A nanobody against a Streptomyces anti-sigma factor antagonist

The surface this nanobody covers is mostly helical, a patch of greasy side chains and small polar ones with arginines along one edge. It belongs to an anti-sigma factor antagonist from Streptomyces. All structures and outcomes here are computed by a structural model, and none has been measured.

The target: MNPPDARKDTATHTRQSPAPDDQQHAPHVDVRRTGTDRHLVTVRDALDLHTAHQLADALQPLLLTDGHSVLLDLSGVTFLDSTGLTCLIAAYRTARTNGARLVLIAPSERVRHMLALTGVDQVLRSYPTPDSVPDWSAR

The starting nanobody: QVQLQESGGGLVQAGGSLRLSCAASGNISDFISLGWYRQAPGKEREFVAAIILEDITNYADSVKGRFTISRDNAKNTVYLQMNSLKPEDTAVYYCASDFGDYWGQGTQVTVSS

The predicted pose of the binder on its target:
Amino acid sequence: MNPPDARKDTATHTRQSPAPDDQQHAPHVDVRRTGTDRHLVTVRDALDLHTAHQLADALQPLLLTDGHSVLLDLSGVTFLDSTGLTCLIAAYRTARTNGARLVLIAPSERVRHMLALTGVDQVLRSYPTPDSVPDWSAR
Amino acid sequence: QVQLQESGGGLVQAGGSLRLSCAASGNISDFISLGWYRQAPGKEREFVAAIILEDITNYADSVKGRFTISRDNAKNTVYLQMNSLKPEDTAVYYCASDFGDYWGQGTQVTVSS
């Protein structure tokens, strides 16, 4: 069964698109492992009806593992609506169910205001940088 | 299509109580968030209270300790118990689901001094 794994897939994931469009087609959602039990997920532009599924698909496998931390970088998010908020809460539910952690990184002032107005900030903690996130080791 | 219908509004004296109800046409267990908002004349609609994931409650600072949000899945209904009412609580109260994807038509609450 199967193909030789990771190394070819890693290359395939990064740059199989035509070269002229690389900068203009940067991934809406990017996932980077930053530690044994830690990933940084970056979202850009809008988190709404048209894009929420991409984020959900990236987050779900990372949130199924007990003790895992997912840091969701919102610094590039310029628009967040009710569909995006629902996606974030659904991801939080997955994390809580499986003993994983989901935290937010660097939401803009406008996004932080929406999180507060809707109560989502009571559910999802925000930090200004990945380095400011406390270690998960106490749990 | 989801429909939300508020009831229980009315006229009450300051210090009194009212309980608002929001009946949903769909199963409220399918909503990730259920909440109440209000709009006073000449003001923007503001957040009052919400239940997220059936067990996480959040309240605006102006109503904490006086208002309680709850849900009854068997009756497909969300409630807002409003105690120690003040004239400043006078507004049209709206039920909303999933952070405002669906709204009711509103029910008037008037608190007389």

Numbering runs sequentially along each chain, not by an antibody scheme. Initially, the binder's CDR2 loop lies against target Ile89, Tyr92, Arg93 and Val123, while Phe99 in CDR3 covers target Leu85, Thr118 and their neighbors. Each round makes replacements in the binder and is compared with the incumbent, the best design so far.

Provided Ile52→Leu + Asn58→Ser + Gly100→Pro are present, the binder's hold is predicted to tighten. Leu52 keeps target Ile89 but trades Val123 for Val120. Ser58 hydrogen-bonds to the target's Gly119 backbone, where asparagine only packed, and Pro100 grazes target Leu117. The pose shifts, loosening binder Ile32 and letting framework Tyr37 bond to the Leu117 backbone. The replacements share the credit, and all carry forward.

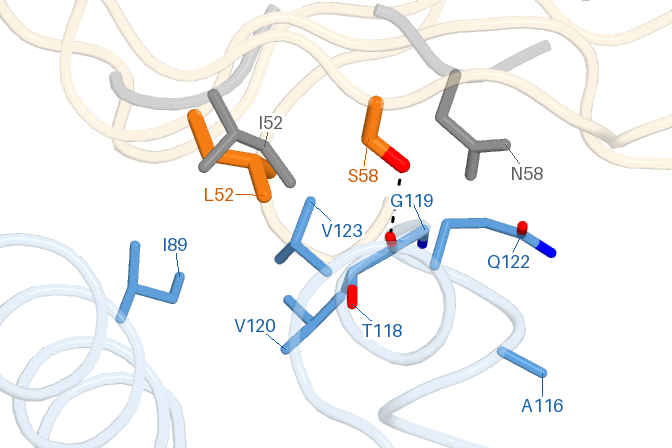
Ile52→Leu and Asn58→Ser near target Ile89, Gly119 and Val120, with old side chains gray, new ones orange and target residues blue. Dashes in these pictures mark polar contacts in a single prediction; the text goes by what most predictions agree on, which may be fewer bonds.

When you put Leu52→Tyr + Leu53→Ala into the binder, predicted affinity falls sharply. Tyr52 keeps leucine's packing and adds hydrogen bonds to the target backbone at Thr118 and Val120. Ala53, however, gives up target Ile89, Ala90 and Arg93, and binder Asp55 loses its salt bridge to Arg93. The new bonds apparently cannot compensate, and the incumbent stays.

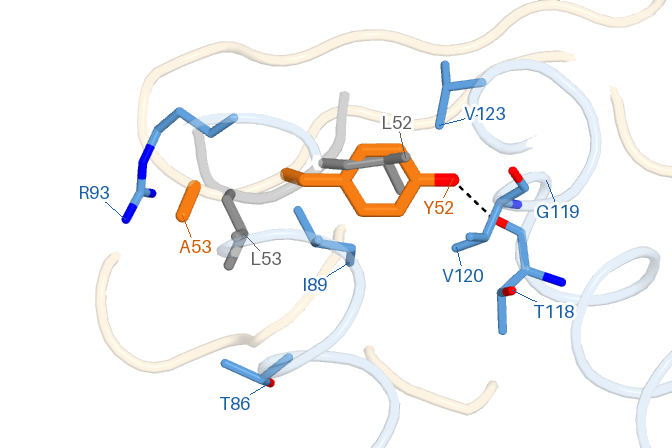
Leu52→Tyr and Leu53→Ala with target Ile89, Arg93, Thr118 and Val120.

For the Ala50→Ser + Ser58→Thr variant, binding probably deteriorates badly. The model cannot place it reliably, so there are no new contacts to read. In the incumbent, Ala50 brushes target Thr118 and Ser58 bonds to Gly119. Threonine keeps the hydroxyl, but its extra methyl may fit poorly so close to the target backbone.

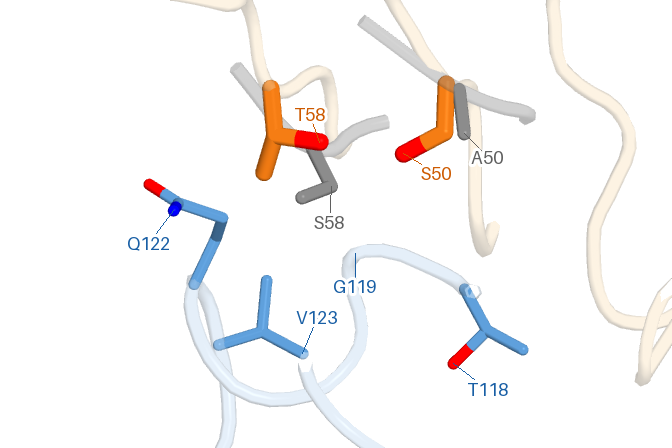
Ser58→Thr and Ala50→Ser near target Thr118 and Gly119.

The model places Ile32→Leu + Leu53→Phe + Ser58→Asn far below the incumbent, again without a trustworthy pose. Ile32, in CDR1, has only a light touch to lose. Phenylalanine adds bulk where Leu53 meets the target helix, and asparagine removes the serine that bonds to Gly119. Either could be responsible.

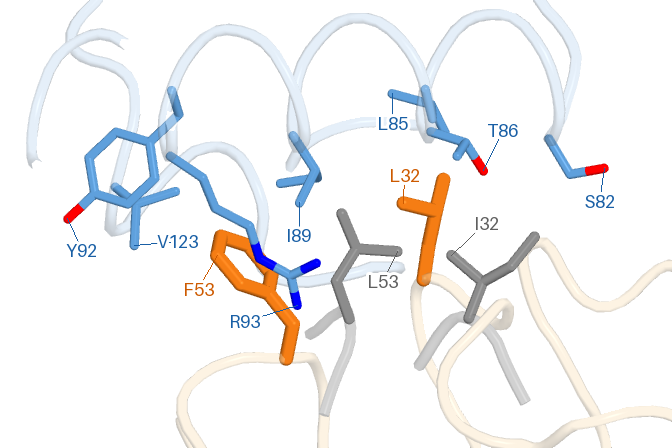
Leu53→Phe and Ile32→Leu beside target Thr86, Ile89 and Arg93.

With Ser33→Leu + Tyr59→Asn + Pro100→Val present, the hold is expected to stay about the same. Leu33 reaches target Thr118, which serine did not, and Val100 sits more firmly on target Leu117. Asn59 skims target Gln122 just as tyrosine did. The extra packing brings no clear net gain, so the incumbent remains.

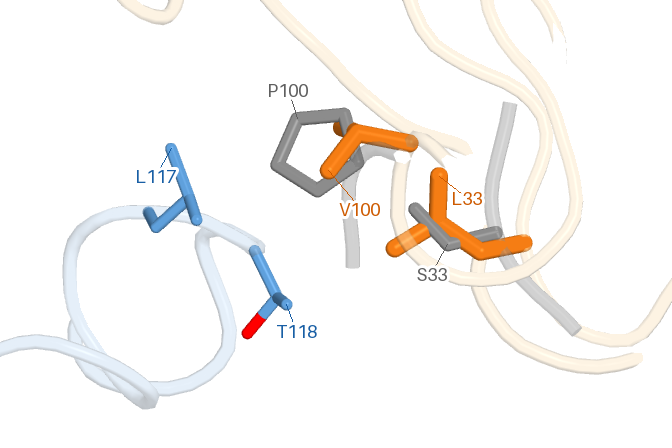
Pro100→Val and Ser33→Leu with target Leu117 and Thr118.

Put Ser58→Lys + Pro100→Gly into the binder, and computed affinity drops steeply. No dependable pose emerges. A long, charged lysine is an unlikely substitute for a short hydroxyl bonded to target Gly119, and glycine may loosen CDR3 where proline restrained it beside target Leu117.

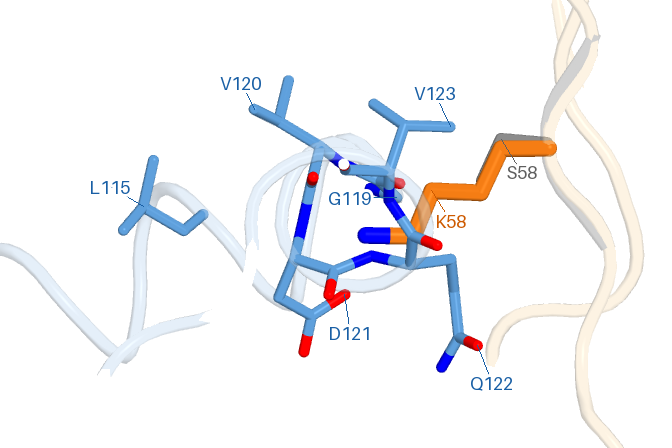
Ser58→Lys, laid onto the earlier design's pose, near target Gly119, Asp121 and Gln122.

For Leu53→Val + Tyr59→Asn, binding is likely to be much weaker, and the pose is uncertain. Asn59 was tolerated in the fifth round, which casts suspicion on Val53. Valine branches close to the backbone and may sit awkwardly where leucine lies on target Ile89, Ala90 and Arg93.

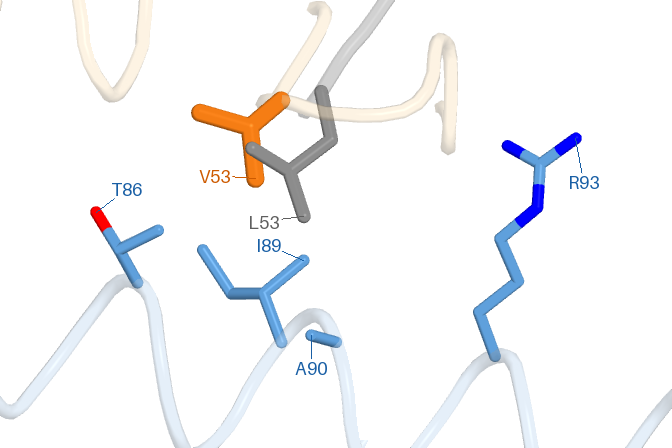
Leu53→Val against target Thr86, Ile89, Ala90 and Arg93.

The prediction for Ile32→Leu + Thr57→Leu comes out above the incumbent. Leu32 grazes only target Thr86, where isoleucine also brushed Ser82 and Ile89, and Leu57 touches target Val123 as lightly as threonine did. Binder Leu53 gains packing on Thr86, but the contacts explain little of the improvement. Both replacements join the incumbent.

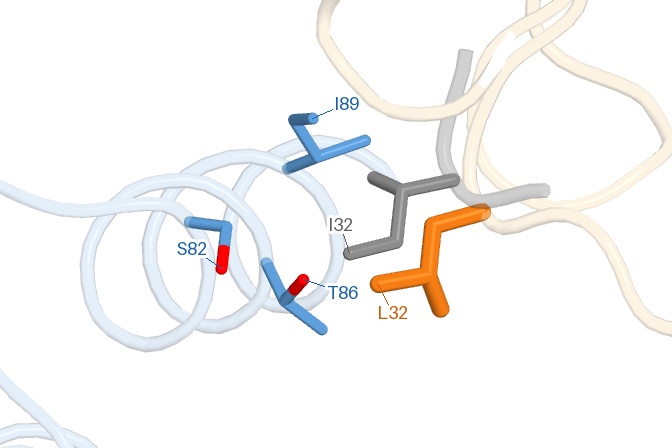
Ile32→Leu beside target Ser82, Thr86 and Ile89.

If Leu52→Ser + Asp55→Gln + Tyr59→His are present, the hold is predicted to loosen greatly. The model finds no convincing arrangement. Serine removes the greasy side chain resting on target Ile89 and Val120, and neutral glutamine cannot keep the salt bridge to target Arg93. Both look costlier than changing the peripheral Tyr59.

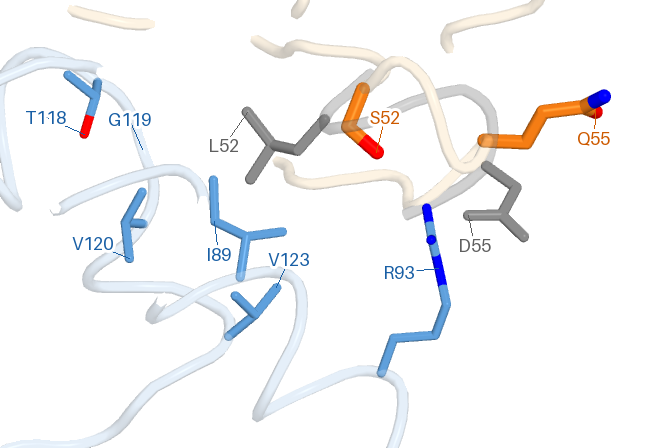
Leu52→Ser and Asp55→Gln, laid onto the earlier design's pose, near target Ile89, Arg93 and Val120.

When Leu52→Gln + Asp55→Glu go in, modelled affinity falls a long way. Glu55 pairs with both target Arg93 and Arg96, where aspartate held only Arg93. Gln52 bonds to the target's Thr118 backbone but loses Val120, while binder Leu53 and Pro100 also shed contacts. Added polar bonds seem a poor trade for hydrophobic fit.

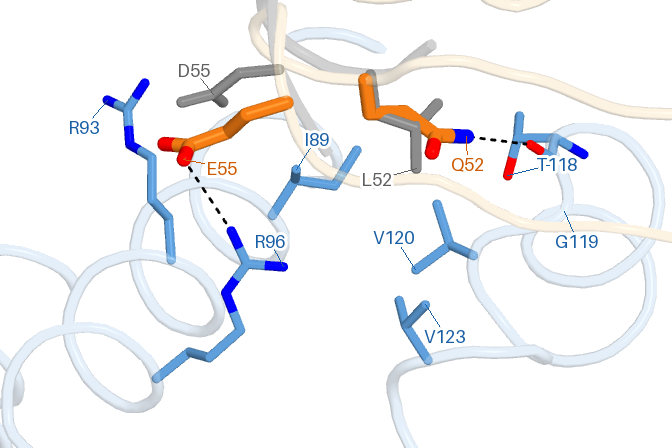
Leu52→Gln and Asp55→Glu with target Arg93, Arg96, Thr118 and Val120.

For the Ala50→Val + Leu57→Gly variant, binding probably suffers heavily. Val50 brushes target Gly119 as well as Thr118, and Gly57 loses the light touch on target Val123. Framework Phe47 moves off Thr118 and Gly119 toward Gln122, and Tyr37 stops packing on Leu117. The larger valine may be nudging the framework away, though a more flexible Gly57 could contribute.

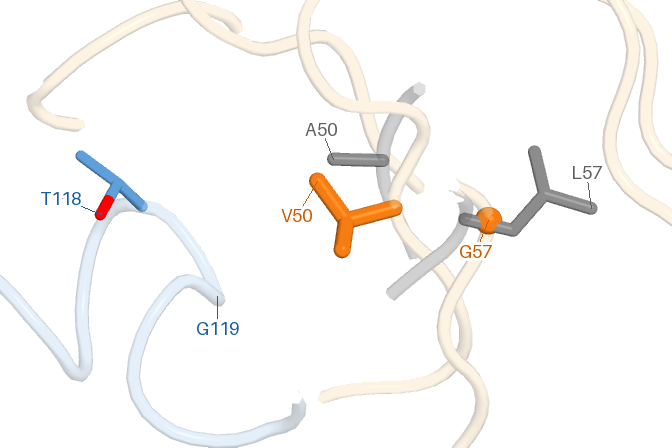
Ala50→Val and Leu57→Gly, with target Thr118 and Gly119.

The model ranks Leu53→Pro + Asp55→Arg + Phe99→Leu far beneath the incumbent. Pro53 loses target Ala90 and the backbone bond to Arg93. Arg55 brings positive charge toward the target's arginines and makes no lasting contact, although binder Glu54 takes over the salt bridge. Leu99 keeps only target Ser82, abandoning the Leu85, Ile89 and Thr118 that the aromatic ring covered.

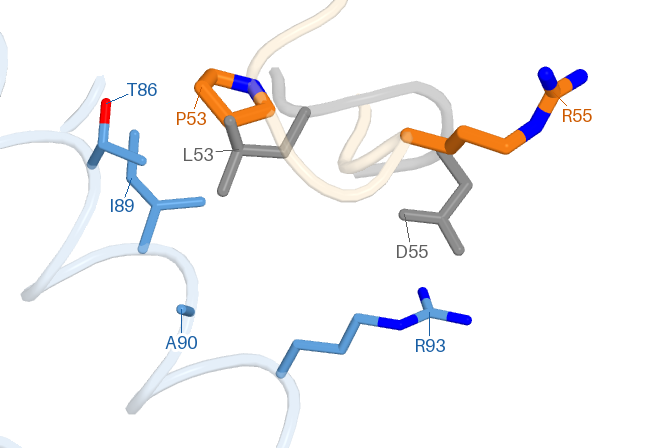
Leu53→Pro and Asp55→Arg near target Ile89, Ala90 and Arg93.

Provided Leu52→Val + Ser58→Gln + Phe99→Gln are present, the hold is expected to weaken severely. No reliable pose forms. Valine shortens the reach toward target Val120, Gln58 is much longer than the serine at target Gly119, and Gln99 offers an amide to a largely greasy patch. The blame cannot be divided.

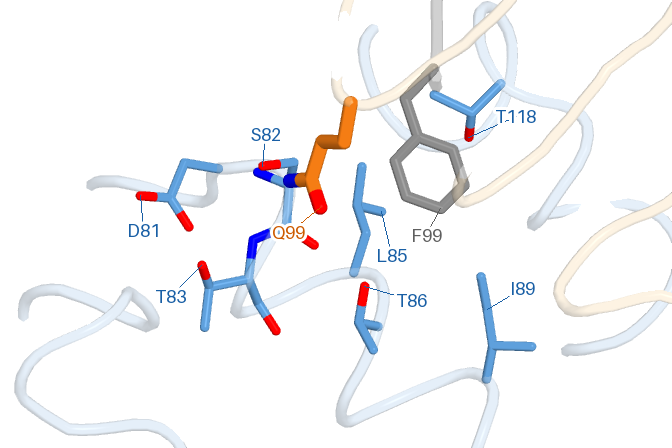
Phe99→Gln, laid onto the earlier design's pose, near target Leu85, Ile89 and Thr118.

When you put Phe31→Met + Leu53→Gly into the binder, predicted affinity rises. Neither residue at CDR1 position 31 makes steady contact, and Gly53 gives up leucine's packing and backbone bond, merely grazing target Ile89. Binder Glu54, however, gains a salt bridge to target Arg93. Glycine may let the loop bend to present that acid, though Met31 could also matter. Both carry forward.

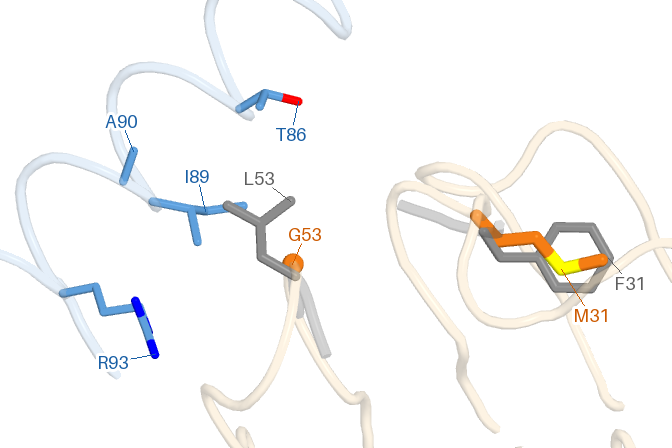
Leu53→Gly and Phe31→Met, with target Thr86, Ile89, Ala90 and Arg93.

For Leu52→Tyr + Tyr59→Trp, binding probably deteriorates. Tyr52 retains target Ile89 and Val120 and bonds to the backbone from Thr118 to Val120, while Trp59 still only skims Gln122. Elsewhere, binder Ile56 gains Ile89, but Glu54 loses Arg93, Phe99 loses Ile89 and Pro100 loses Leu117. The bulkier ring at 52 may be making its bonds at its neighbors' expense.

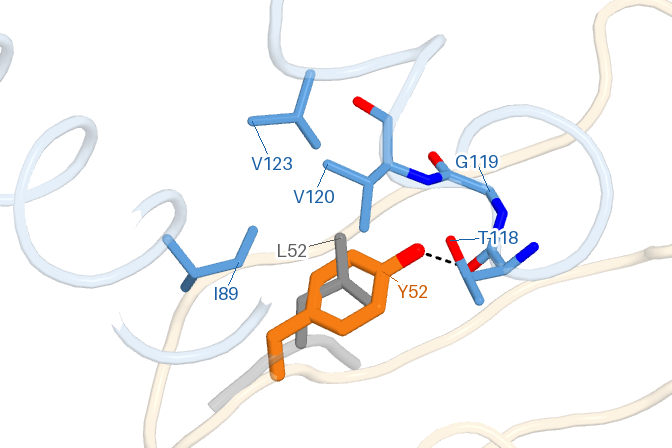
Leu52→Tyr among target Ile89, Thr118, Gly119 and Val120.

The computed result for Leu32→Val + Leu52→Ile + Asp55→Gly lies far below the incumbent, with no credible pose. Leu32 has only glancing contacts to lose, and isoleucine at 52 did pack in the starting design. That makes Gly55 the leading suspect, since it removes an acid now paired with both target Arg93 and Arg96.

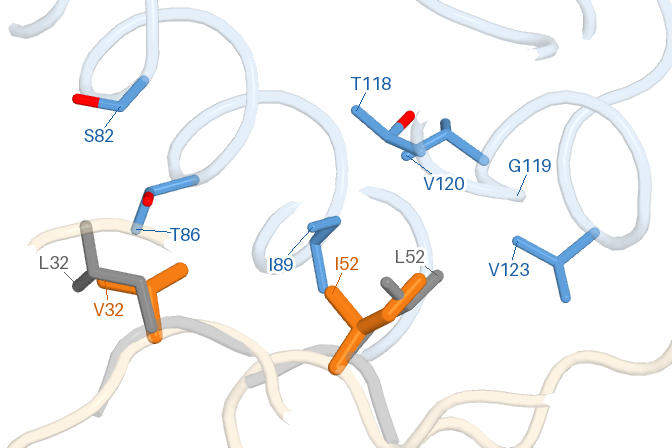
Leu52→Ile and Leu32→Val, laid onto the earlier design's pose, near target Thr86, Ile89 and Val120.

With Gly53→Leu + Glu54→Gly present, the hold is predicted to stay roughly level. Leu53 recovers target Thr86, Ile89 and Ala90 and the backbone bond to Arg93, while Gly54 forfeits the salt bridge. The loop seems to have two comparable ways of meeting this helix, and the incumbent stands.

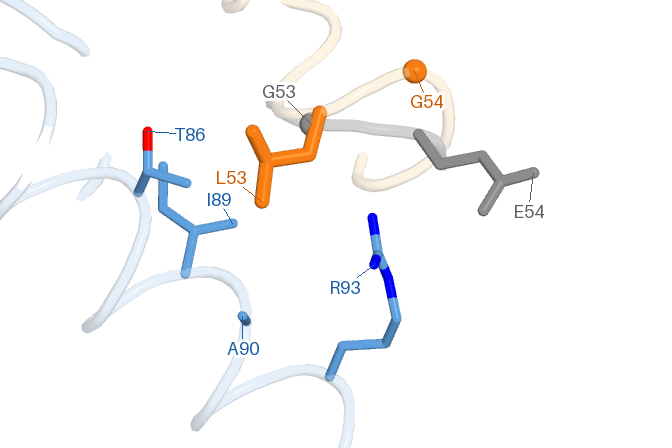
Gly53→Leu and Glu54→Gly with target Thr86, Ile89, Ala90 and Arg93.

The best design overall comes from the fourteenth round. It carries Met31, Leu32, Leu52, Gly53, Leu57, Ser58 and Pro100, has a confidently modelled interface, and is predicted to bind far better than the start.

Its sequence: QVQLQESGGGLVQAGGSLRLSCAASGNISDMLSLGWYRQAPGKEREFVAAILGEDILSYADSVKGRFTISRDNAKNTVYLQMNSLKPEDTAVYYCASDFPDYWGQGTQVTVSS

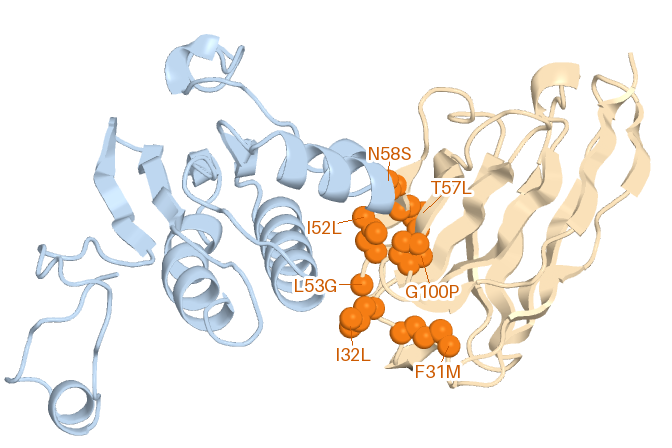
The whole final complex, with the target pale blue, the binder pale orange and side chains that differ from the start as orange spheres.

No replacement was tested alone, so the lessons are inferences. The predictions favor hydrophobic cover for the middle of the site: binder Leu52 on target Ile89 and Val120, the ring of Phe99 across Ser82, Leu85, Ile89 and Thr118, and Ile56 on Tyr92, Arg93 and Val123. Along the target's 117–119 stretch they favor a close fit, with small Ala50 and Ser58, framework Tyr37 and Phe47, and proline or valine at 100.

At the target's Arg93 and Arg96 they favor an acid, Asp55, supported either by Gly53 with Glu54 or by a packing Leu53. They disfavor polar or aromatic residues at 52, anything larger than serine at 58, a neutral or positive residue at 55, and trading away the ring at 99. Above all, they count against extra hydrogen bonds or salt bridges that come at the cost of the surrounding fit.